The target was a putative iron-responsive transcriptional regulator from Pseudoramibacter alactolyticus.

Target sequence: MLITRKTDYAIRLLRGIADGGKKKIPVLAENEQVPRPFAYKITKKLQQAGIVAVGRGAAGGTSLNRPLAAFTLLDLLRALDDYPTVTACTRAPYHCDWCEHHRMACCAHQHMSQIQRRLEAELAAHTLQAVIFDPPDHDDPPMRVPAPREAP

Starting minibinder sequence: GISAEELAARLRELAAATDDPERKEEYLSVVRAVNGEAPDFTREDFDELIALQREDLAAVREMGEGDEEDVMMAENYAAAVRILERRRREVQ

Backbone model:
Amino acid sequence: MLITRKTDYAIRLLRGIADGGKKKIPVLAENEQVPRPFAYKITKKLQQAGIVAVGRGAAGGTSLNRPLAAFTLLDLLRALDDYPTVTACTRAPYHCDWCEHHRMACCAHQHMSQIQRRLEAELAAHTLQAVIFDPPDHDDPPMRVPAPREAP
Amino acid sequence: GISAEELAARLRELAAATDDPERKEEYLSVVRAVNGEAPDFTREDFDELIALQREDLAAVREMGEGDEEDVMMAENYAAAVRILERRRREVQ
């Protein structure tokens, strides 16, 4: 699965502070139905990546450093160390024993690297604001309004 | 399992490493309780703290990714439950 439970929990926590408010992590976790150990673990990762700030002292709480529109899904996945790779050979830093042994460039590695860059570009095209709040741009069938019915 | 002294040392280290004041106090309140340094704790206070450790332990066991942090959390929560139950039985 490309998107993990950790990513789903992070999206829930970010939704809970999207209004720009500062919230205590136990309250945020309860409101967004994220288990407390993972709310703390994820918030720490988001803080380390600069996505959220955690206040010290009695006025503490968690808040966004910048609006959600300033961050992408790729930024989130990198912050969580949940960064998807197509294969092991596309993850940097990479060392391939086969290529080293044969002293050859690997055509498969070159293709998979190009695929990896395109995946990254697609993930970076989705802001967290859009992911959390905006419907996607493709057309859904219009919802049909039920015709009035006589009771049976 | 790990001793009360080892658990307390681990939790103090975690408390020192966290910026979040709520998490820091959560760690330190368990430290005080496992070390017998919570003289005002009633049996009900121990029951509440134990229930929180059990709930968090269950969450890590069911939903954890099995990485080093999850393994450490589960070990710490399980030890806290054992030691706090012993301390609870010592309350007059």

Every structure and binding effect described here was computed, and none was measured.

The first variant, Glu26Pro, was predicted to bind far more weakly than the starting design, our initial reference. In the binder's second helix, Glu26 had formed a salt bridge with target Arg36 and had both hydrogen-bonded to and rested against target Tyr40. Proline can make neither polar interaction and tends to disrupt helices. Either could explain why the variant had no reliable binding pose.

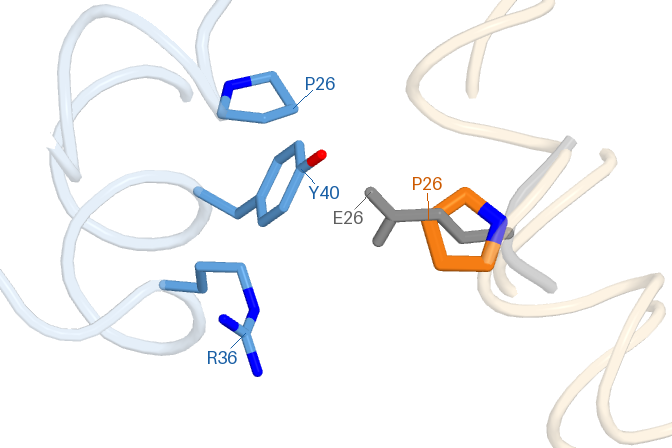
Glu26Pro near target Pro26, Arg36 and Tyr40, with the old side chain in gray, the new one in orange and target residues in blue. Only one of the repeated predictions is pictured each time, with dashes for its possible hydrogen bonds; a bond that most other predictions lack is treated as absent in the text.

With Glu26Ala, predicted affinity also decreased sharply, and again the binder could not be placed with confidence. Alanine sits comfortably in a helix, so the likelier cause of both results was the loss of the glutamate side chain.

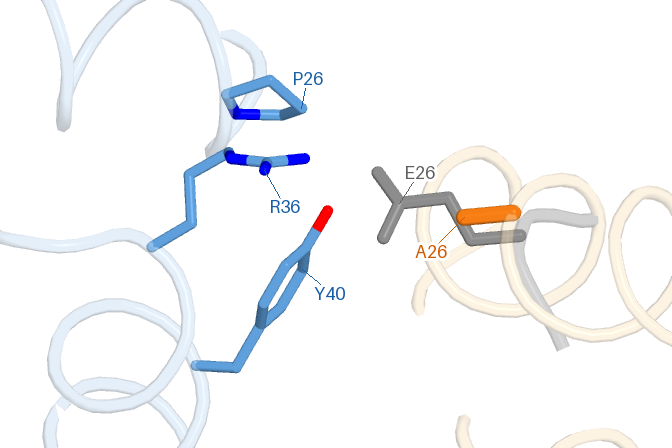
Glu26Ala beside target Pro26, Arg36 and Tyr40.

Asp56Tyr, in the binder's third helix, was predicted to destabilize the complex severely. The aspartate had paired with target Arg36 and lain against target Pro37. No dependable pose emerged for the variant, but a large neutral ring plausibly fitted poorly where a small acid had been.

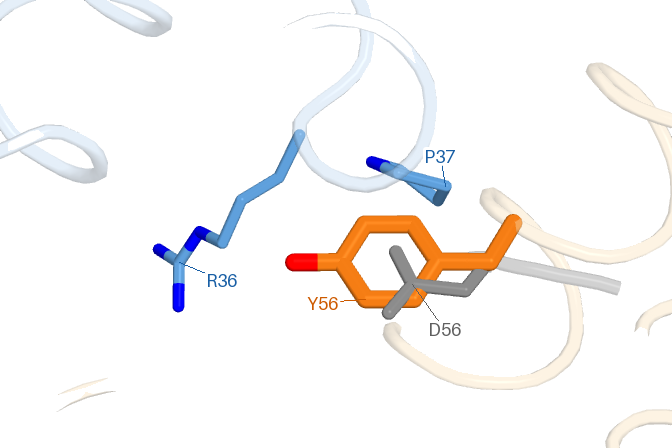
Asp56Tyr with target Arg36 and Pro37.

Next came Glu22Gln + Ala59Phe + Met63Ile + Glu65Pro, which was expected to reduce affinity greatly. In the reference, binder Glu22 and Glu65 formed salt bridges with target Lys24 and Lys6, respectively. Binder Ala59 touched target Pro35, and binder Met63 lay against target Arg5, Pro35 and Phe38. The variant removed both charges and reshaped the nonpolar side chains. Its pose was uncertain, and no single substitution could be blamed.

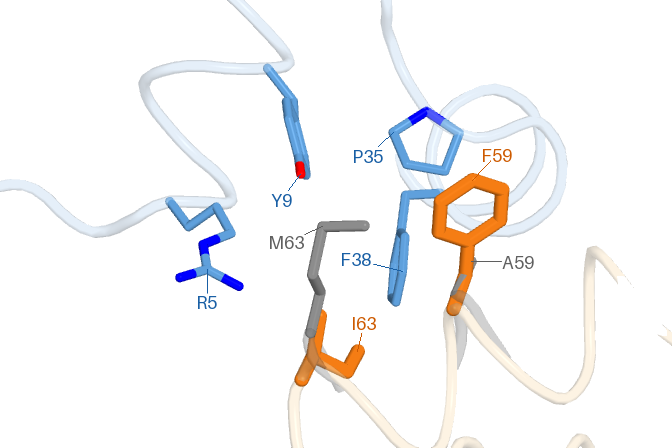
Met63Ile and Ala59Phe, overlaid on the reference pose, with target Arg5, Tyr9, Pro35 and Phe38.

Asp56Ile was predicted to bind much more weakly, and it too lacked a trustworthy pose. Isoleucine is smaller than tyrosine, so the bulk of a ring could not be the whole explanation at this position. Both variants suggested that a short, acidic side chain suited the spot beside target Arg36 and Pro37 better than a larger, more hydrophobic one.

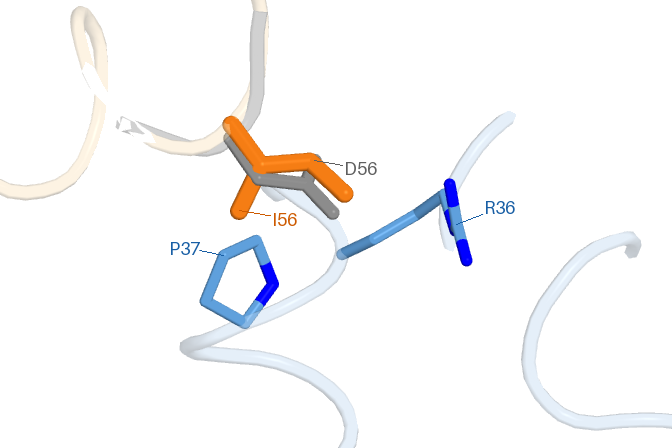
Asp56Ile, overlaid on the reference pose, near target Arg36 and Pro37.

Glu65Trp, in a binder loop, left predicted affinity about the same. In place of the salt bridge to target Lys6, the tryptophan spread across target Lys6, Phe38, Lys41, Ile42 and Lys45 and hydrogen-bonded to the backbone of target Leu80. Elsewhere, binder Glu69 gained a salt bridge to target Lys41, while binder Asp56 lost its own to target Arg36. Gains and losses may have cancelled, and the substitution was not kept.

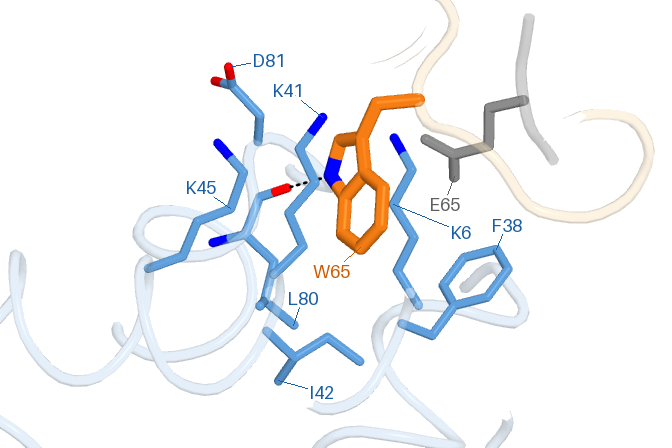
Glu65Trp among target Lys6, Phe38, Lys41, Ile42, Lys45, Leu80 and Asp81.

With Leu52Trp, the modelled interface neither improved nor deteriorated appreciably. This third-helix leucine had only grazed target Arg36, whereas the tryptophan settled against it. Aromatic rings often pair well with arginine, but here the added contact brought no evident benefit. The starting design remained the reference.

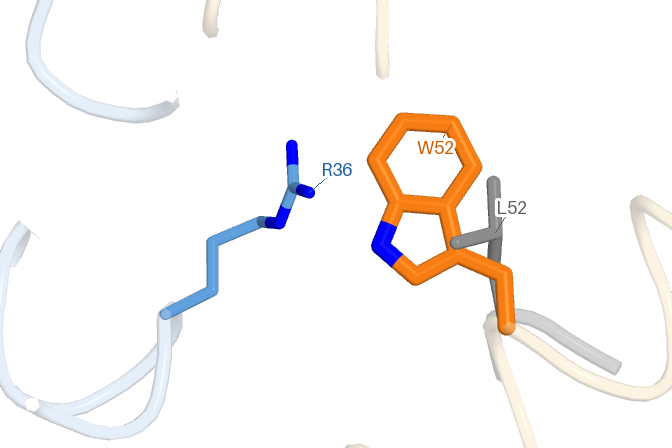
Leu52Trp next to target Arg36.

Asp20Ala + Pro21Thr + Glu22Asp + Ala59Gly was predicted to bind about as tightly as the reference. Binder residue 20 shifted from target Ile25 and Val54 to Tyr40, and the new threonine hydrogen-bonded to the backbone of target Gly57. Binder residue 22 lost its salt bridge to target Lys24 but gained a hydrogen bond to target Tyr40, which binder Glu26 no longer touched. The glycine scarcely reached target Pro35. This seemingly even exchange was not carried forward.

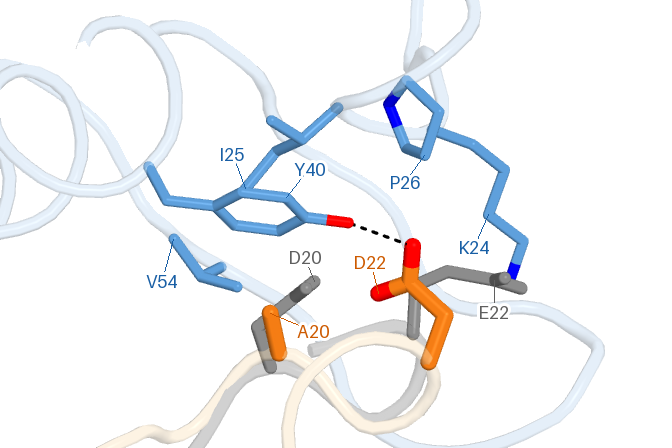
Glu22Asp and Asp20Ala with target Lys24, Ile25, Pro26, Tyr40 and Val54.

Arg23Glu, in the binder's second helix, was expected to enhance affinity. The arginine had leaned on target Tyr40 while holding its positive charge close to target Arg36. Glutamate kept the tyrosine contact without that repulsion, and binder Asp20 moved from target Ile25 toward Tyr40. Relief of the charge conflict was the most likely explanation, and this variant became the reference.

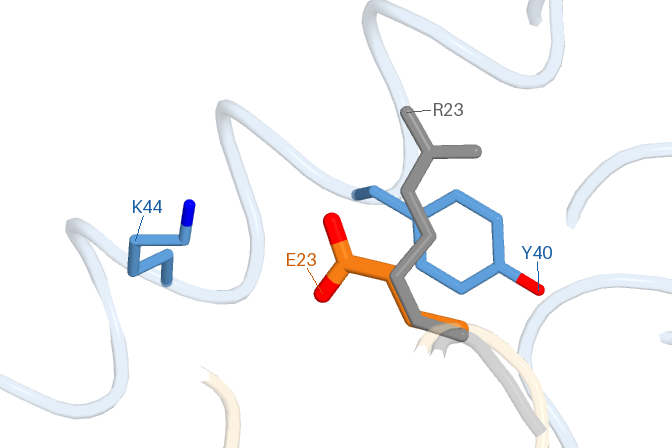
Arg23Glu near target Tyr40 and Lys44.

From there, Glu23Phe decreased predicted affinity. The ring touched more of the target, adding Ile25, Pro26 and Arg36 to the Tyr40 contact. However, the negative charge was gone, and neighbouring binder Glu22 lost its salt bridge to target Lys24. An acid apparently served this basic region better than broader packing did, so binder Glu23 stayed.

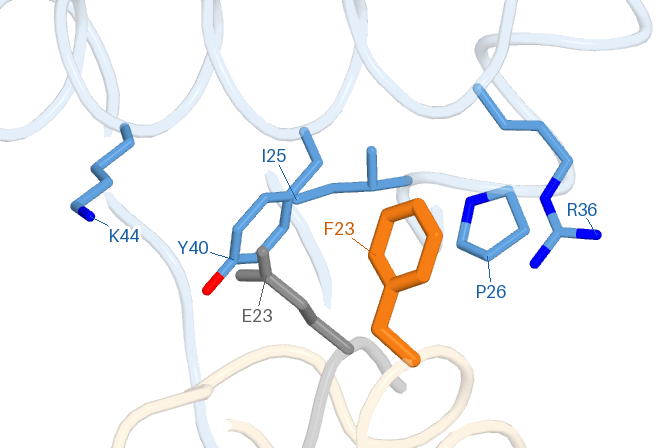
Glu23Phe with target Ile25, Pro26, Arg36, Tyr40 and Lys44.

Met63Glu was predicted to stabilize the complex. In the reference, this third-helix methionine rested on target Arg5, Tyr9 and Phe38. Glutamate preserved the packing against target Arg5 and Phe38 and formed a hydrogen bond with target Tyr9. It probably helped by offering similar reach with a polar tip, and it joined Glu23 in the new reference.

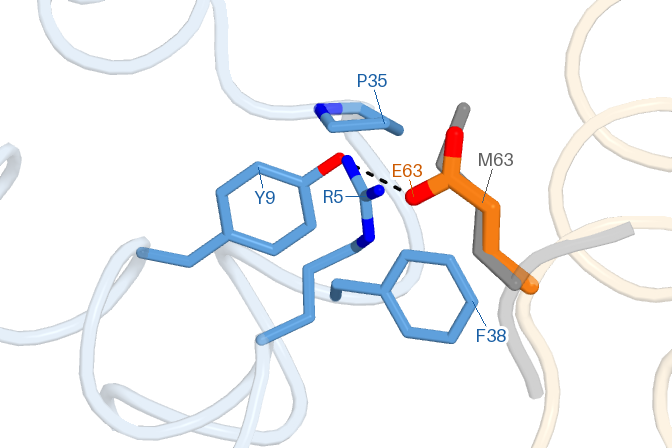
Met63Glu beside target Arg5, Tyr9, Pro35 and Phe38.

Pro39Asp made essentially no difference to predicted affinity. Neither residue at this binder loop position had any lasting contact with the target, which suggested that extra negative charge was of little use away from the interface. The reference was unchanged.

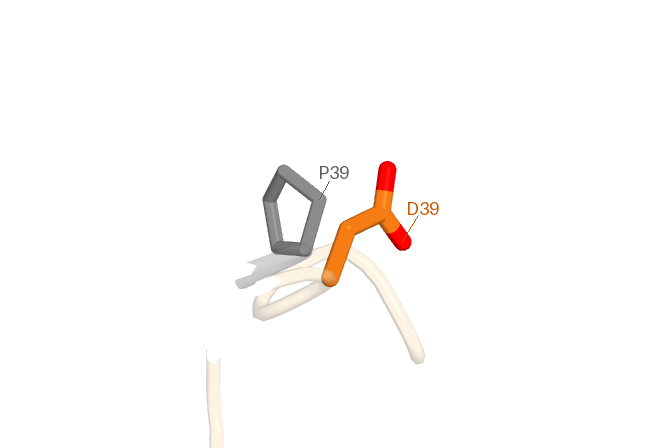
Pro39Asp, with no target residue near enough to be drawn.

With Ala17Gly + Glu22Asp + Glu25Arg + Glu55Arg, the modelled interface improved. Binder Asp22 retained the salt bridge to target Lys24 and the contact with target Pro26, and binder Asp20 regained target Ile25. The glycine only brushed target Lys44, and binder residue 25 made no consistent contact before or after. Binder Arg55 even brought a positive charge near target Arg36, whose salt bridge to binder Asp56 disappeared. These contacts did not explain the gain, and no substitution could be credited alone. All four passed into the reference.

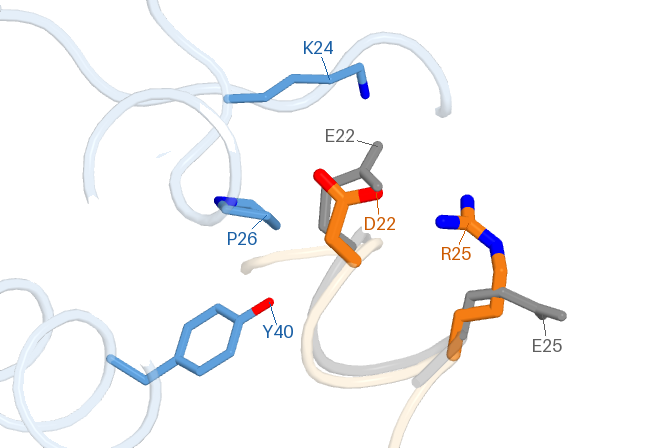
Glu22Asp and Glu25Arg, shown with target Lys24, Pro26 and Tyr40.

Gly17Arg + Asp22Val + Glu26Leu + Glu63Ile was expected to reduce affinity drastically. It put hydrophobic side chains in place of the acids that had engaged target Lys24, Arg36, Tyr40 and Tyr9, and no convincing pose remained. Judging from the earlier single substitutions, losing binder Glu26 might have been enough, although the other changes could have contributed.

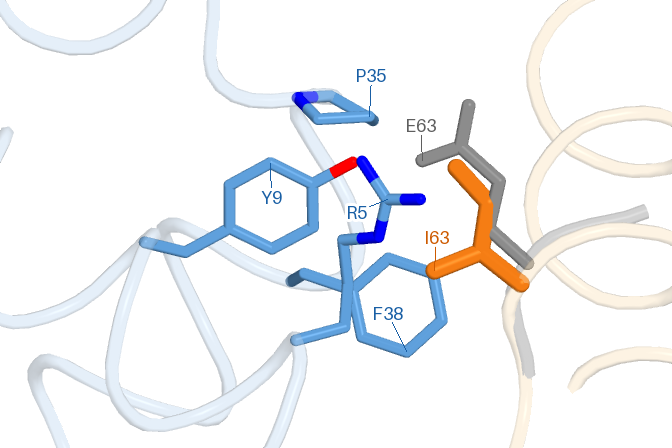
Glu63Ile near target Arg5, Tyr9, Pro35 and Phe38.

For Pro21Gln + Asp22Ser + Glu23Tyr + Ala59Glu, predicted affinity decreased steeply. In the reference, binder Asp22 paired with target Lys24, and binder Glu23 by now paired with target Lys44. Both salt bridges vanished, although the tyrosine lay against target Ile25, Pro26 and Tyr40. Binder residue 21 moved from target Gly60 to Gly57, and binder residue 59 stayed on target Pro35. Losing the adjacent acids was a plausible cause, even though binder Asp56 recovered its salt bridge to target Arg36. The variant was set aside.

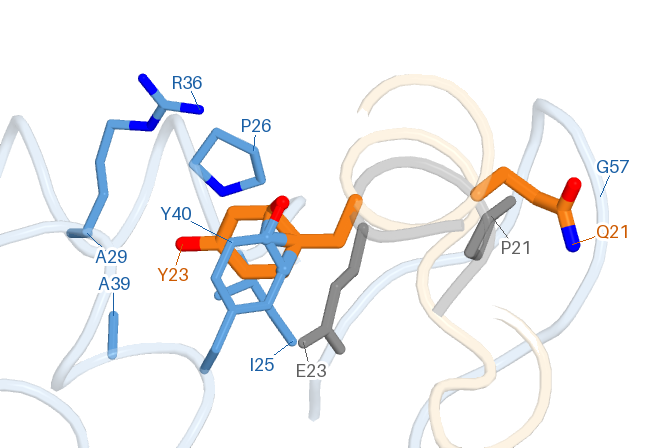
Glu23Tyr and Pro21Gln with target Ile25, Pro26, Ala29, Arg36, Ala39, Tyr40 and Gly57.

Asp20Tyr + Glu63Met + Glu69Asp + Asp70Trp made the modelled interface deteriorate greatly. The tyrosine added contacts with target Tyr40 and Lys44 and hydrogen-bonded to target Gln47, while binder Asp19 lost its bond to that residue. The methionine gave up the hydrogen bond to target Tyr9. In the binder's fourth helix, Asp69 hardly reached target Lys41, and Trp70 replaced a salt bridge to that lysine with packing on it and on target Phe38. The added packing seemingly could not repay the lost polar interactions, though the individual effects could not be separated.

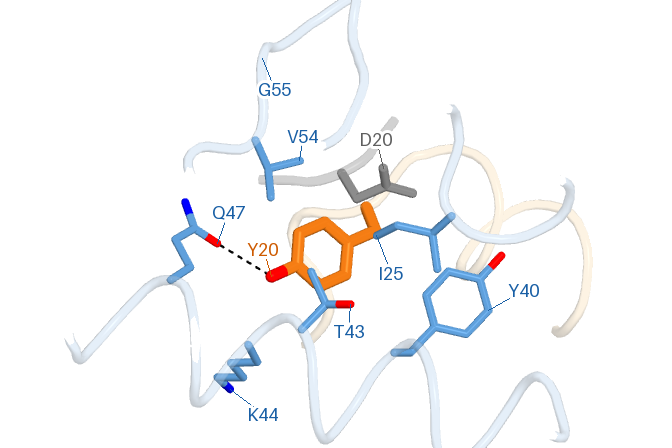
Asp20Tyr among target Ile25, Tyr40, Thr43, Lys44, Gln47, Val54 and Gly55.

The best design overall was therefore the standing reference, Ala17Gly + Glu22Asp + Arg23Glu + Glu25Arg + Glu55Arg + Met63Glu. It was predicted to bind far more tightly than the starting design, and its interface was modelled with confidence.

Final sequence: GISAEELAARLRELAAGTDDPDEKREYLSVVRAVNGEAPDFTREDFDELIALQRRDLAAVREEGEGDEEDVMMAENYAAAVRILERRRREVQ

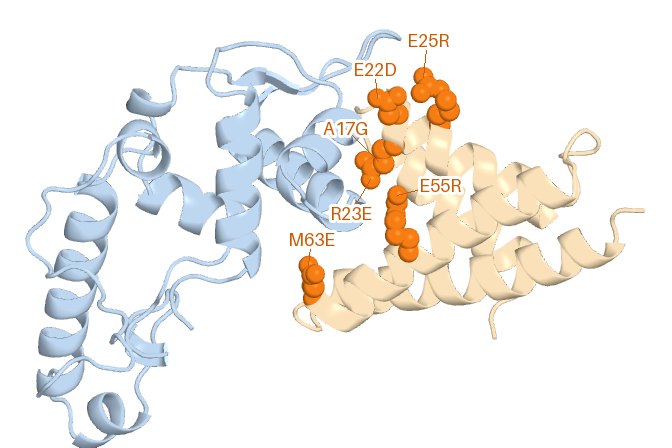
The whole final complex, with the target in pale blue, the binder in pale orange and side chains that differ from the start as orange spheres.

Taken together, the predictions favored a binder that set acids against this target's basic residues and tyrosines. Single substitutions gave the clearest support for four binder residues: Glu26 facing target Arg36 and Tyr40, Glu23 near target Tyr40 and Lys44, Glu63 reaching target Tyr9, and Asp56 beside target Pro37, although its salt bridge came and went. Around these, the final model paired binder Asp19 with target Arg56, binder Asp22 with target Lys24, binder Glu65 with target Lys6, and binder Asp67 and Asp70 with target Lys41. Binder Ala59, Val60 and Tyr77 supplied nonpolar packing over target Pro35 and Pro37.

On the binder, the predictions disfavored arginine or phenylalanine at position 23, hydrophobic replacements at 26 or 56, and removing several interface acids at once. Tryptophan was tolerated at 52 and 65, but no variant that added an aromatic ring increased predicted affinity, even when it touched more of the target.